# Side-chain substitutions in a minibinder against ribosomal protein uL24

A valine on one strand of the bacterial large ribosomal subunit protein uL24 sat at the heart of this site, with loops and helices of an 84-residue minibinder gathered around it. All structures and binding effects here were computed, not measured, and may be mistaken.

Target sequence: MQKLKINDEVLVRSGRDKGKRGLILKLDYKNGRVLVKGVNLRKKAMRPSQANPNGGFVEAERSIAISTVGVVSPKSQKAGRVKIAEQGGKKVRVLVKCGSALK

Starting binder: SKEEVKEIKKKYIEEIKKEIKESVKKYMKKGEIVSMSKIMEEMEPIVEELKEELEEMGEDDPDDIVNDVYQIIWDIQEQLLKLN

Structure prediction before any mutation:
Amino acid sequence: MQKLKINDEVLVRSGRDKGKRGLILKLDYKNGRVLVKGVNLRKKAMRPSQANPNGGFVEAERSIAISTVGVVSPKSQKAGRVKIAEQGGKKVRVLVKCGSALK
Amino acid sequence: SKEEVKEIKKKYIEEIKKEIKESVKKYMKKGEIVSMSKIMEEMEPIVEELKEELEEMGEDDPDDIVNDVYQIIWDIQEQLLKLN
């Protein structure tokens, strides 16, 4: 069971985007990176091609370190580290600081 | 079985790839910015259908497969939009 999941809400705890919140878009545990909606957003012009002769603009998030985010509990609205705990014989994710269960 | 999961995943990825192309085409035709995160949201209903089918098959950890599919969706967009 992974501590983070796609669509978890996270709070950015440090760096340029400190204080921003958003849903997880992509996880890269191997490299310790995460994409968060609305965080570290970049806009880039696309060059024209045969498939897209007029070009255009693309907007996309760039990854940040997993260590800079904390999961937001929808129940307590507190953010922080996650641990795996056992409730009723099942493994569940809980927020360390308050014990609030996550989905 | 493992083979059934691979075939279902492949089926949904091909449908998603088609829908991504259509969505990108739509935004560019309108002169709008192509938002990768918005396109991710547009694919959520299809991914949810995949999750439901995996659960119906009795898959123990459908979320692991779903997370992998979301990562593939982002990679498809990067390749299509030439962002690497």

That valine was the target's Val58. The binder's loop after helix 1 ran alongside it, forming backbone hydrogen bonds with target Phe57 and Glu59. Helix 3 laid Trp74 against target Leu25, Lys26, Leu35 and Ala60, and Tyr70 against target Ile6. Each mutant was made from the best design so far and compared with it.

## 1. Position 67

In helix 3, asparagine 67 was changed to aspartate. The asparagine had rested on target Ile6 and hydrogen-bonded to its backbone. The modelled interface improved, and Asp67 was kept.

The aspartate still touched Ile6, though without the hydrogen bond in this model, and binder Gln71 now reached Ile6 too. A negative charge may suit the neighborhood of target Lys5, although no salt bridge from Asp67 appeared.

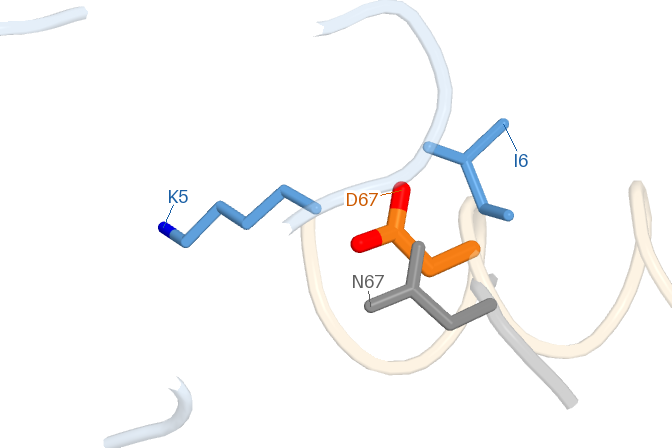
Asparagine 67 to aspartate near target Lys5 and Ile6, with the old side chain gray, the new one orange and target residues blue. Only one of the repeated predictions is pictured each time, with dashes for its possible hydrogen bonds; the description keeps to bonds found in a majority of the models.

## 2. Position 37

Serine 37 of helix 2, which touched target Leu25 and Lys37 and hydrogen-bonded to Glu61, became lysine. This was predicted to be very harmful.

The mutant could not be placed reliably on the target. A long, positive side chain may have been crowded here, or repelled by the target's Lys37.

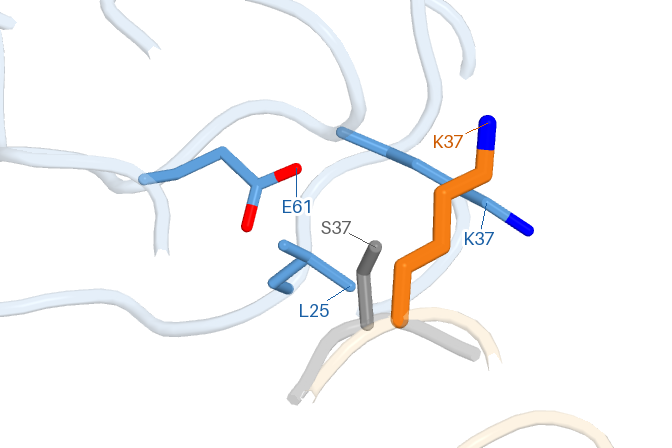
Serine 37 to lysine, overlaid on the earlier pose, with target Leu25, Lys37 and Glu61.

## 3. Position 71

Glutamine 71 was shortened to asparagine. From helix 3, the glutamine had touched target Ile6 and Lys26 and hydrogen-bonded to the backbone of Leu27. The change was predicted to be helpful and was carried forward.

Asn71 gave up Ile6 but retained the other interactions. A shorter amide may make the same hydrogen bond with less flexibility to lose.

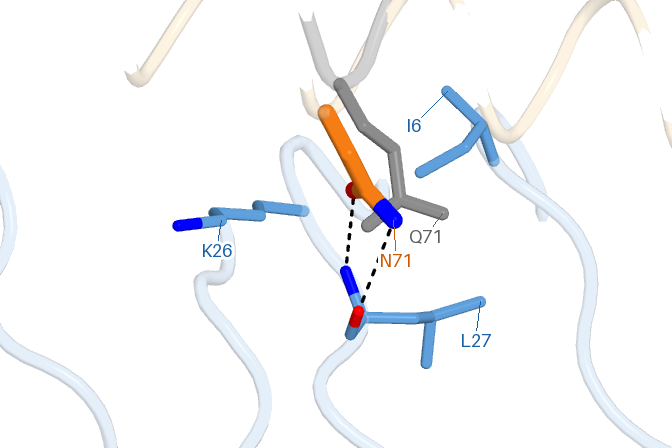
Glutamine 71 to asparagine beside target Ile6, Lys26 and Leu27.

## 4. Position 36

Methionine 36 to isoleucine altered a helix 2 residue that lay against target Val58 and Ala60 and shared a backbone hydrogen bond with Glu59. The modelled interface deteriorated sharply.

Ile36 held on to Ala60 and the hydrogen bond but missed Val58, and binder Met40 lost target Leu25. Isoleucine, shorter and branched near the backbone, probably could not fill the same space.

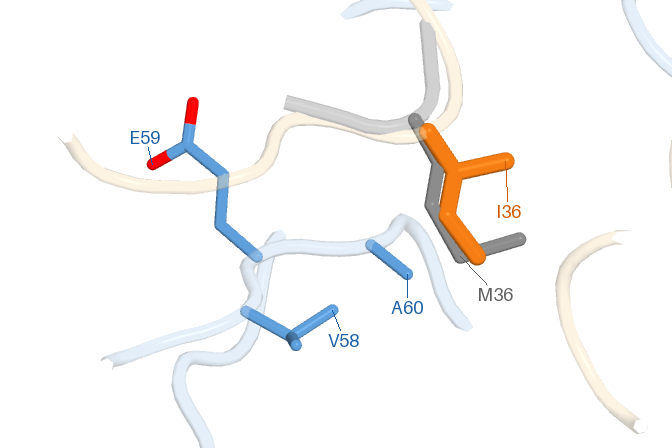
Methionine 36 to isoleucine with target Val58, Glu59 and Ala60.

## 5. Position 67

Aspartate 67 was replaced by tyrosine. In the model of the best design so far, the aspartate both touched target Ile6 and hydrogen-bonded to its backbone. The substitution was predicted to do severe harm.

Tyr67 contacted target Ile6 and Leu27, moving its hydrogen bond to the Leu27 backbone. The wider reach apparently did not make up for losing a compact, charged group.

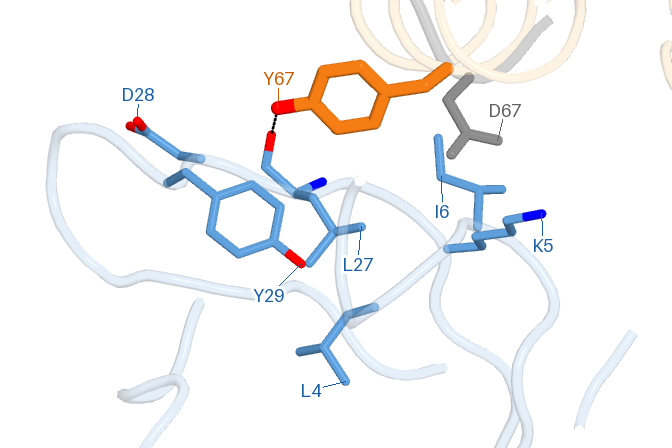
Aspartate 67 to tyrosine among target Lys5, Ile6, Leu27 and Tyr29.

## 6. Position 36

Methionine 36, nestled against target Val58 and Ala60, was exchanged for tryptophan. The modelled interface deteriorated greatly.

No dependable binding arrangement emerged. The rigid indole was probably too bulky for a space that suited a slender, flexible chain.

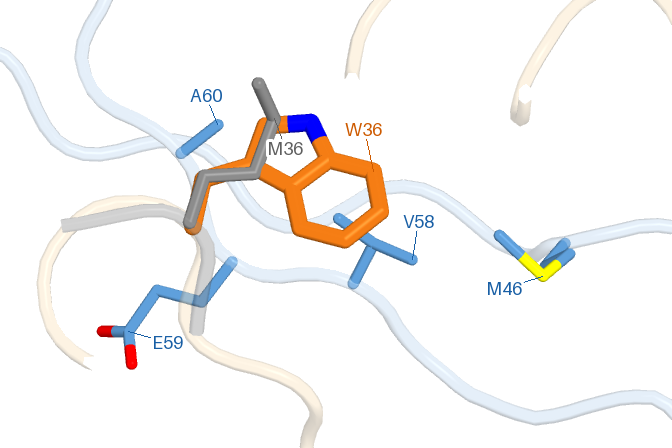
Methionine 36 to tryptophan near target Met46, Val58, Glu59 and Ala60.

## 7. Position 63

Aspartate 63 to glycine removed a helix 3 side chain that formed a salt bridge with target Lys5. This was predicted to be harmless, but with no clear gain Asp63 stayed.

Gly63 made no lasting contact with the target, suggesting that the ion pair contributed little.

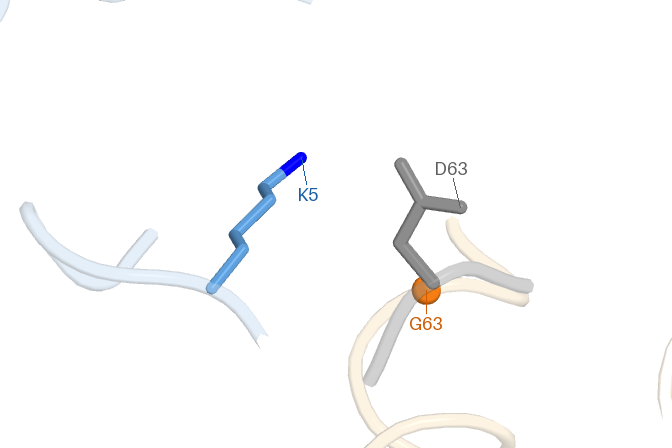
Aspartate 63 to glycine opposite target Lys5.

## 8. Positions 35, 63 and 71

This mutant combined serine 35 to tryptophan, aspartate 63 to tyrosine and asparagine 71 to leucine. The loop serine had grazed target Glu59, the aspartate had paired with Lys5, and the asparagine had touched Lys26 and bonded to the Leu27 backbone. Together they were predicted to be highly harmful.

The binder's position became uncertain. Leucine cannot form a side-chain hydrogen bond, and the aromatic rings added bulk, but no single substitution could be blamed.

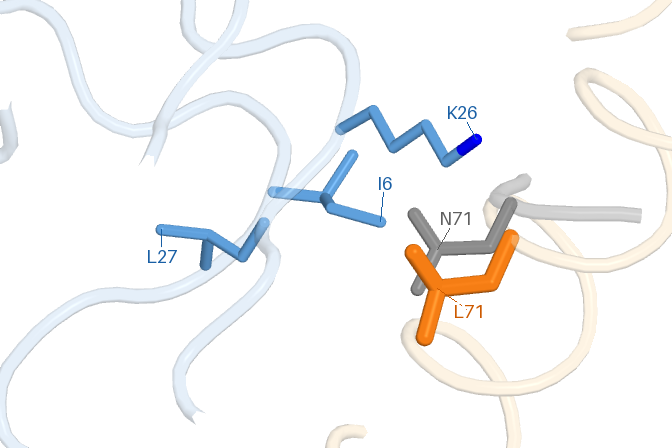
Asparagine 71 to leucine with target Ile6, Lys26 and Leu27.

## 9. Position 67

Serine was substituted for aspartate 67, the residue resting on target Ile6 and bonded to its backbone. The modelled interface deteriorated.

Ser67 touched Ile6 without the hydrogen bond. Asparagine, tyrosine and serine had all fared worse than aspartate, which pointed to its charge as the likely advantage.

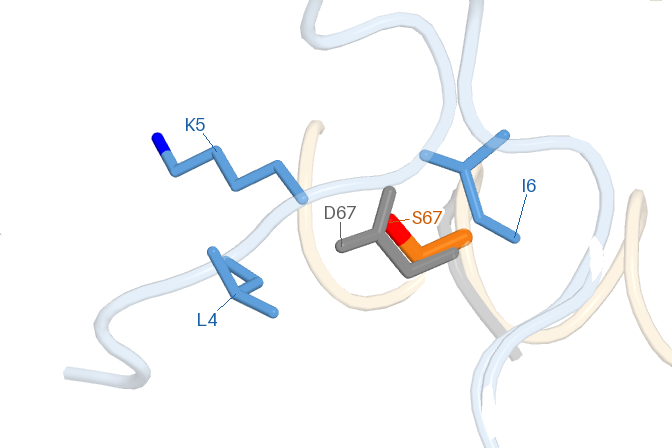
Aspartate 67 to serine beside target Leu4, Lys5 and Ile6.

## 10. Positions 34, 36 and 75

Valine 34 went to methionine, methionine 36 to arginine and aspartate 75 to tryptophan. The first two had covered target Val58 and made backbone hydrogen bonds to its strand, while the aspartate in helix 3 had formed a salt bridge with target Lys26. The predicted harm was large.

No convincing complex was obtained. Putting a charge into the nonpolar space at position 36 was a plausible cause, though it was not tested alone.

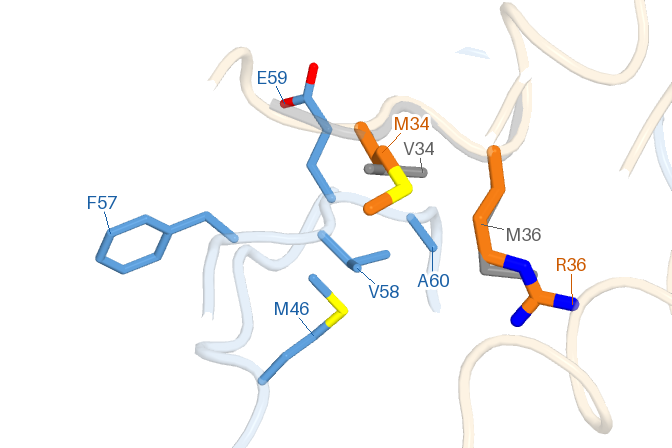
Valine 34 to methionine and methionine 36 to arginine along target Phe57 to Ala60.

## 11. Positions 44, 81 and 83

Glutamate 44 to phenylalanine came with leucine 81 to phenylalanine and leucine 83 to isoleucine. The glutamate in helix 2 had brushed target Asn7. Near the binder's C-terminus, Leu81 had touched target Met46 and Val58, and Leu83 target Lys44 and Val58. The combination was predicted to be harmful.

Phe44 settled on Asn7, and Phe81 kept the leucine's partners while adding a hydrogen bond from its backbone to Lys44. Ile83 only skimmed the target. That looser fit may have outweighed the gains, but the effects could not be separated.

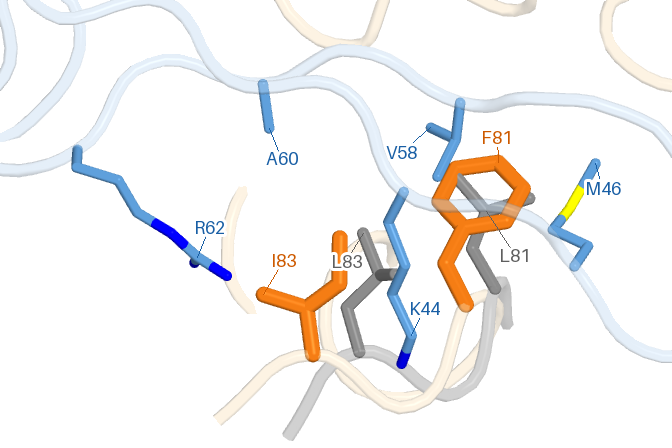
Leucine 81 to phenylalanine and leucine 83 to isoleucine near target Lys44, Met46 and Val58.

## 12. Position 81

Leucine 81, lying on target Met46 and Val58 from helix 3, became methionine. The modelled interface deteriorated markedly.

Met81 touched only Val58. Leucine's branched shape may fit better, though the lost contact alone hardly explained so large an effect.

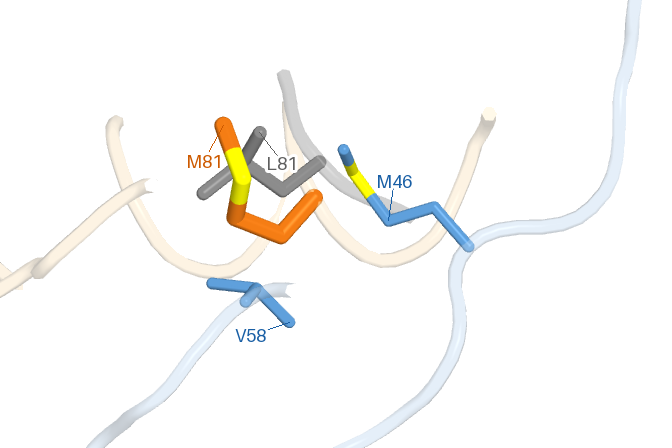
Leucine 81 to methionine with target Met46 and Val58.

## 13. Position 41

In helix 2, glutamate 41 to tyrosine replaced the salt-bridge partner of target Lys37. The substitution was predicted to be harmful.

Tyr41 found no consistent contact, so an ion pair seemed to have been surrendered for nothing.

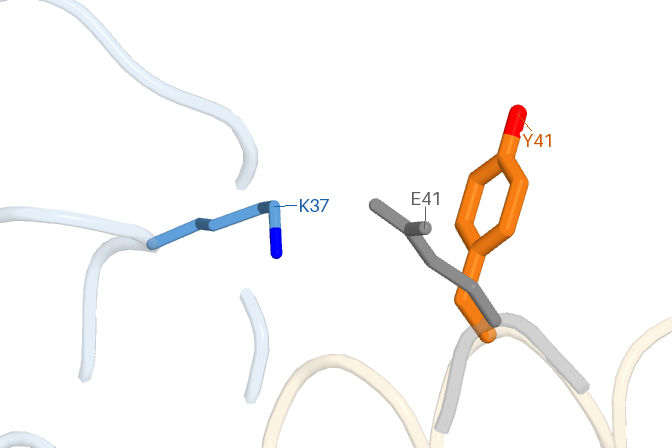
Glutamate 41 to tyrosine opposite target Lys37.

## 14. Position 83

Leucine 83, in the binder's tail against target Lys44 and Val58, was changed to glutamate. The modelled interface deteriorated.

Glu83 did not stay in contact with the target, despite the nearby lysine. The leucine had probably been useful for nonpolar packing, which a carboxylate provides poorly.

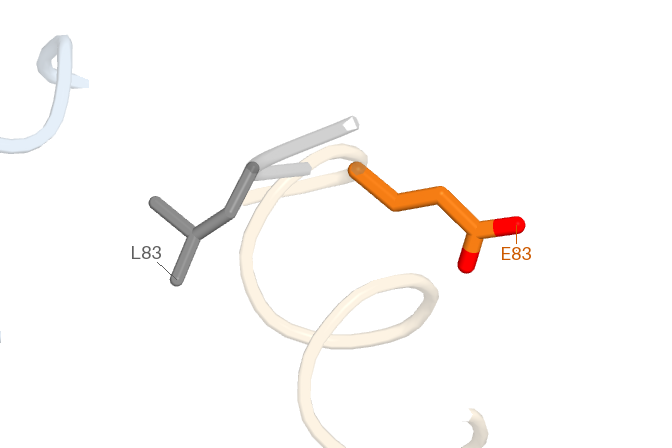
Leucine 83 to glutamate, with the earlier binder overlaid on the new pose and no target residue near enough to draw.

## 15. Positions 28, 33 and 35

Methionine 28 to isoleucine, isoleucine 33 to methionine and serine 35 to arginine were introduced together. Met28 in helix 1 had touched target Met46 and Asn52. In the loop, Ile33 had spanned target Lys43, Phe57, Val58 and Glu59, and Ser35 had grazed Glu59. The modelled interface improved, and all three were kept.

Ile28 and Met33 retained their predecessors' partners, while Arg35 lay along Glu59 and formed a salt bridge. That pairing was the most visible difference, but better nonpolar fit could also have contributed.

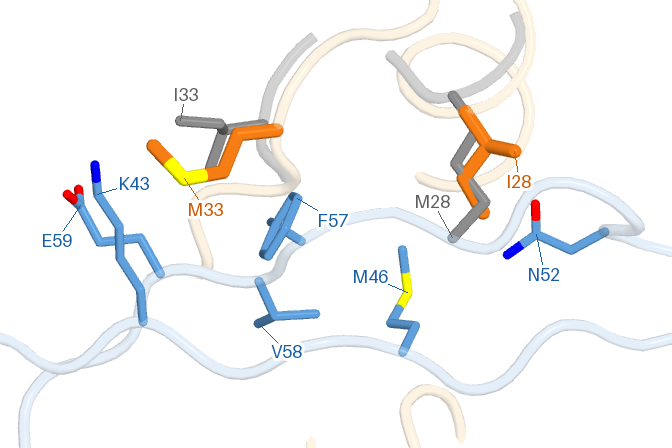
Isoleucine 33 to methionine and methionine 28 to isoleucine with target Lys43, Met46, Asn52 and Phe57 to Glu59.

## 16. Position 83

Leucine 83 to glutamate was tried in the updated binder, where the leucine touched only target Lys44. It was predicted to be strongly harmful.

Glu83 left Lys44 and formed a salt bridge with target Arg47. Even with a charged partner, glutamate seemed a poor replacement for the leucine's packing.

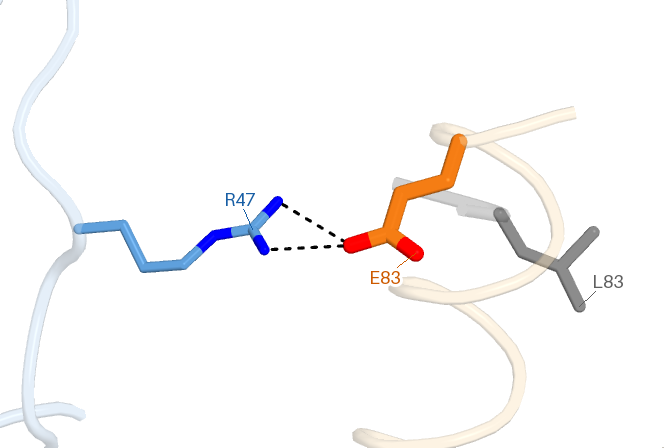
Leucine 83 to glutamate near target Arg47, with the earlier binder overlaid on the new pose.

## 17. Position 34

Valine 34 was enlarged to isoleucine. This loop residue had touched target Met46 and Val58, its backbone bonded to Phe57 and Glu59. The modelled interface was essentially unchanged, and Val34 remained.

Ile34 preserved those interactions, although binder Ile28 lost Met46. The extra carbon appeared to fit without adding anything.

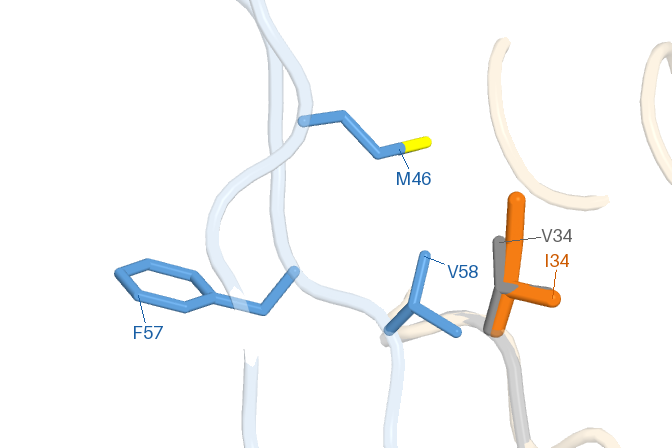
Valine 34 to isoleucine beside target Met46, Phe57 and Val58.

## 18. Position 36

Methionine 36 to serine put a small polar group where the binder had covered target Val58 and Ala60. The modelled interface deteriorated badly.

Ser36 kept Ala60 and the backbone bond to Glu59 but, like isoleucine, missed Val58. Binder Trp74 lost target Ala60, and contacts shifted at Asp67 and in the tail. The methionine probably supported the surrounding packing as well as its own.

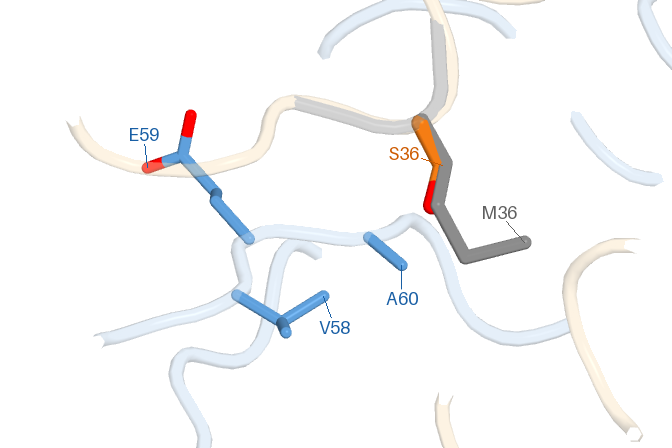
Methionine 36 to serine with target Val58, Glu59 and Ala60.

## 19. Position 37

Serine 37, by now touching target Leu25 and Lys37 without its hydrogen bond to Glu61, became alanine. The change was predicted to be harmless but no real help, so the serine stayed.

Ala37 made the same contacts. Set beside the lysine mutant, this suggested that small size mattered more than the hydroxyl.

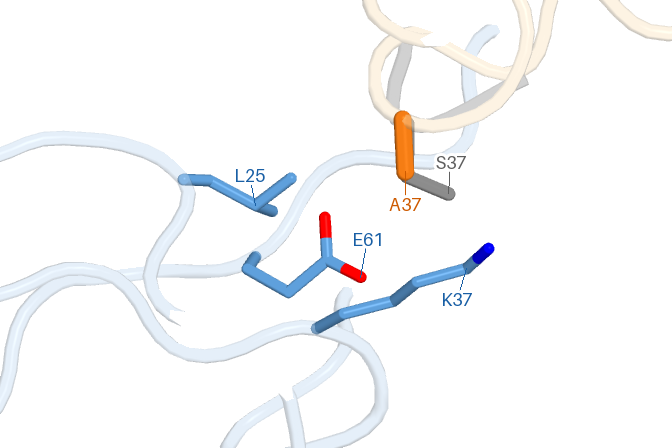
Serine 37 to alanine near target Leu25, Lys37 and Glu61.

## What the predictions favored against uL24

The best design was mutant 15, carrying Ile28, Met33, Arg35, Asp67 and Asn71. Its interface was modelled with confidence and was predicted to be far better than the starting one.

Final binder: SKEEVKEIKKKYIEEIKKEIKESVKKYIKKGEMVRMSKIMEEMEPIVEELKEELEEMGEDDPDDIVDDVYNIIWDIQEQLLKLN

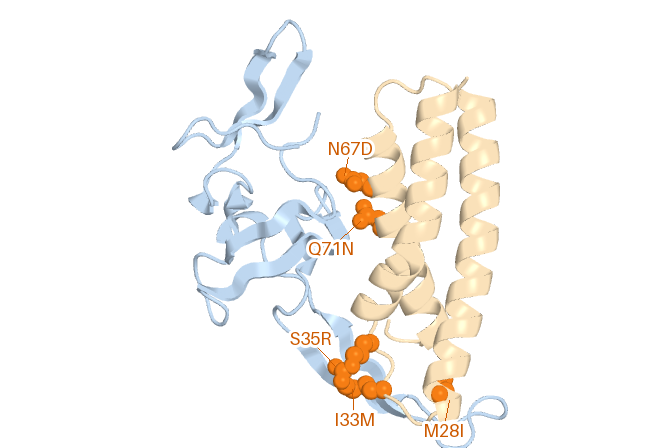
The final complex, with the target pale blue, the binder pale orange and side chains that differ from the start as orange spheres.

The predictions favored backbone pairing with target Phe57 and Glu59, surrounded by well-fitted nonpolar side chains: methionine at binder position 36, valine or isoleucine at 34, and leucines at 81 and 83. Binder Trp74, Tyr70 and Met40 supplied further packing but were never varied.

Elsewhere they favored a small residue at 37, aspartate at 67 beside target Ile6, asparagine at 71 for the Leu27 backbone, and glutamate at 41 facing target Lys37. Arg35 opposite target Glu59 belonged to a helpful combination, whereas the salt bridge from Asp63 appeared dispensable.

The models argued against shortening or enlarging Met36, placing lysine at 37 or methionine at 81, removing the charge at 41 or 67, and trading Leu83 for an acid.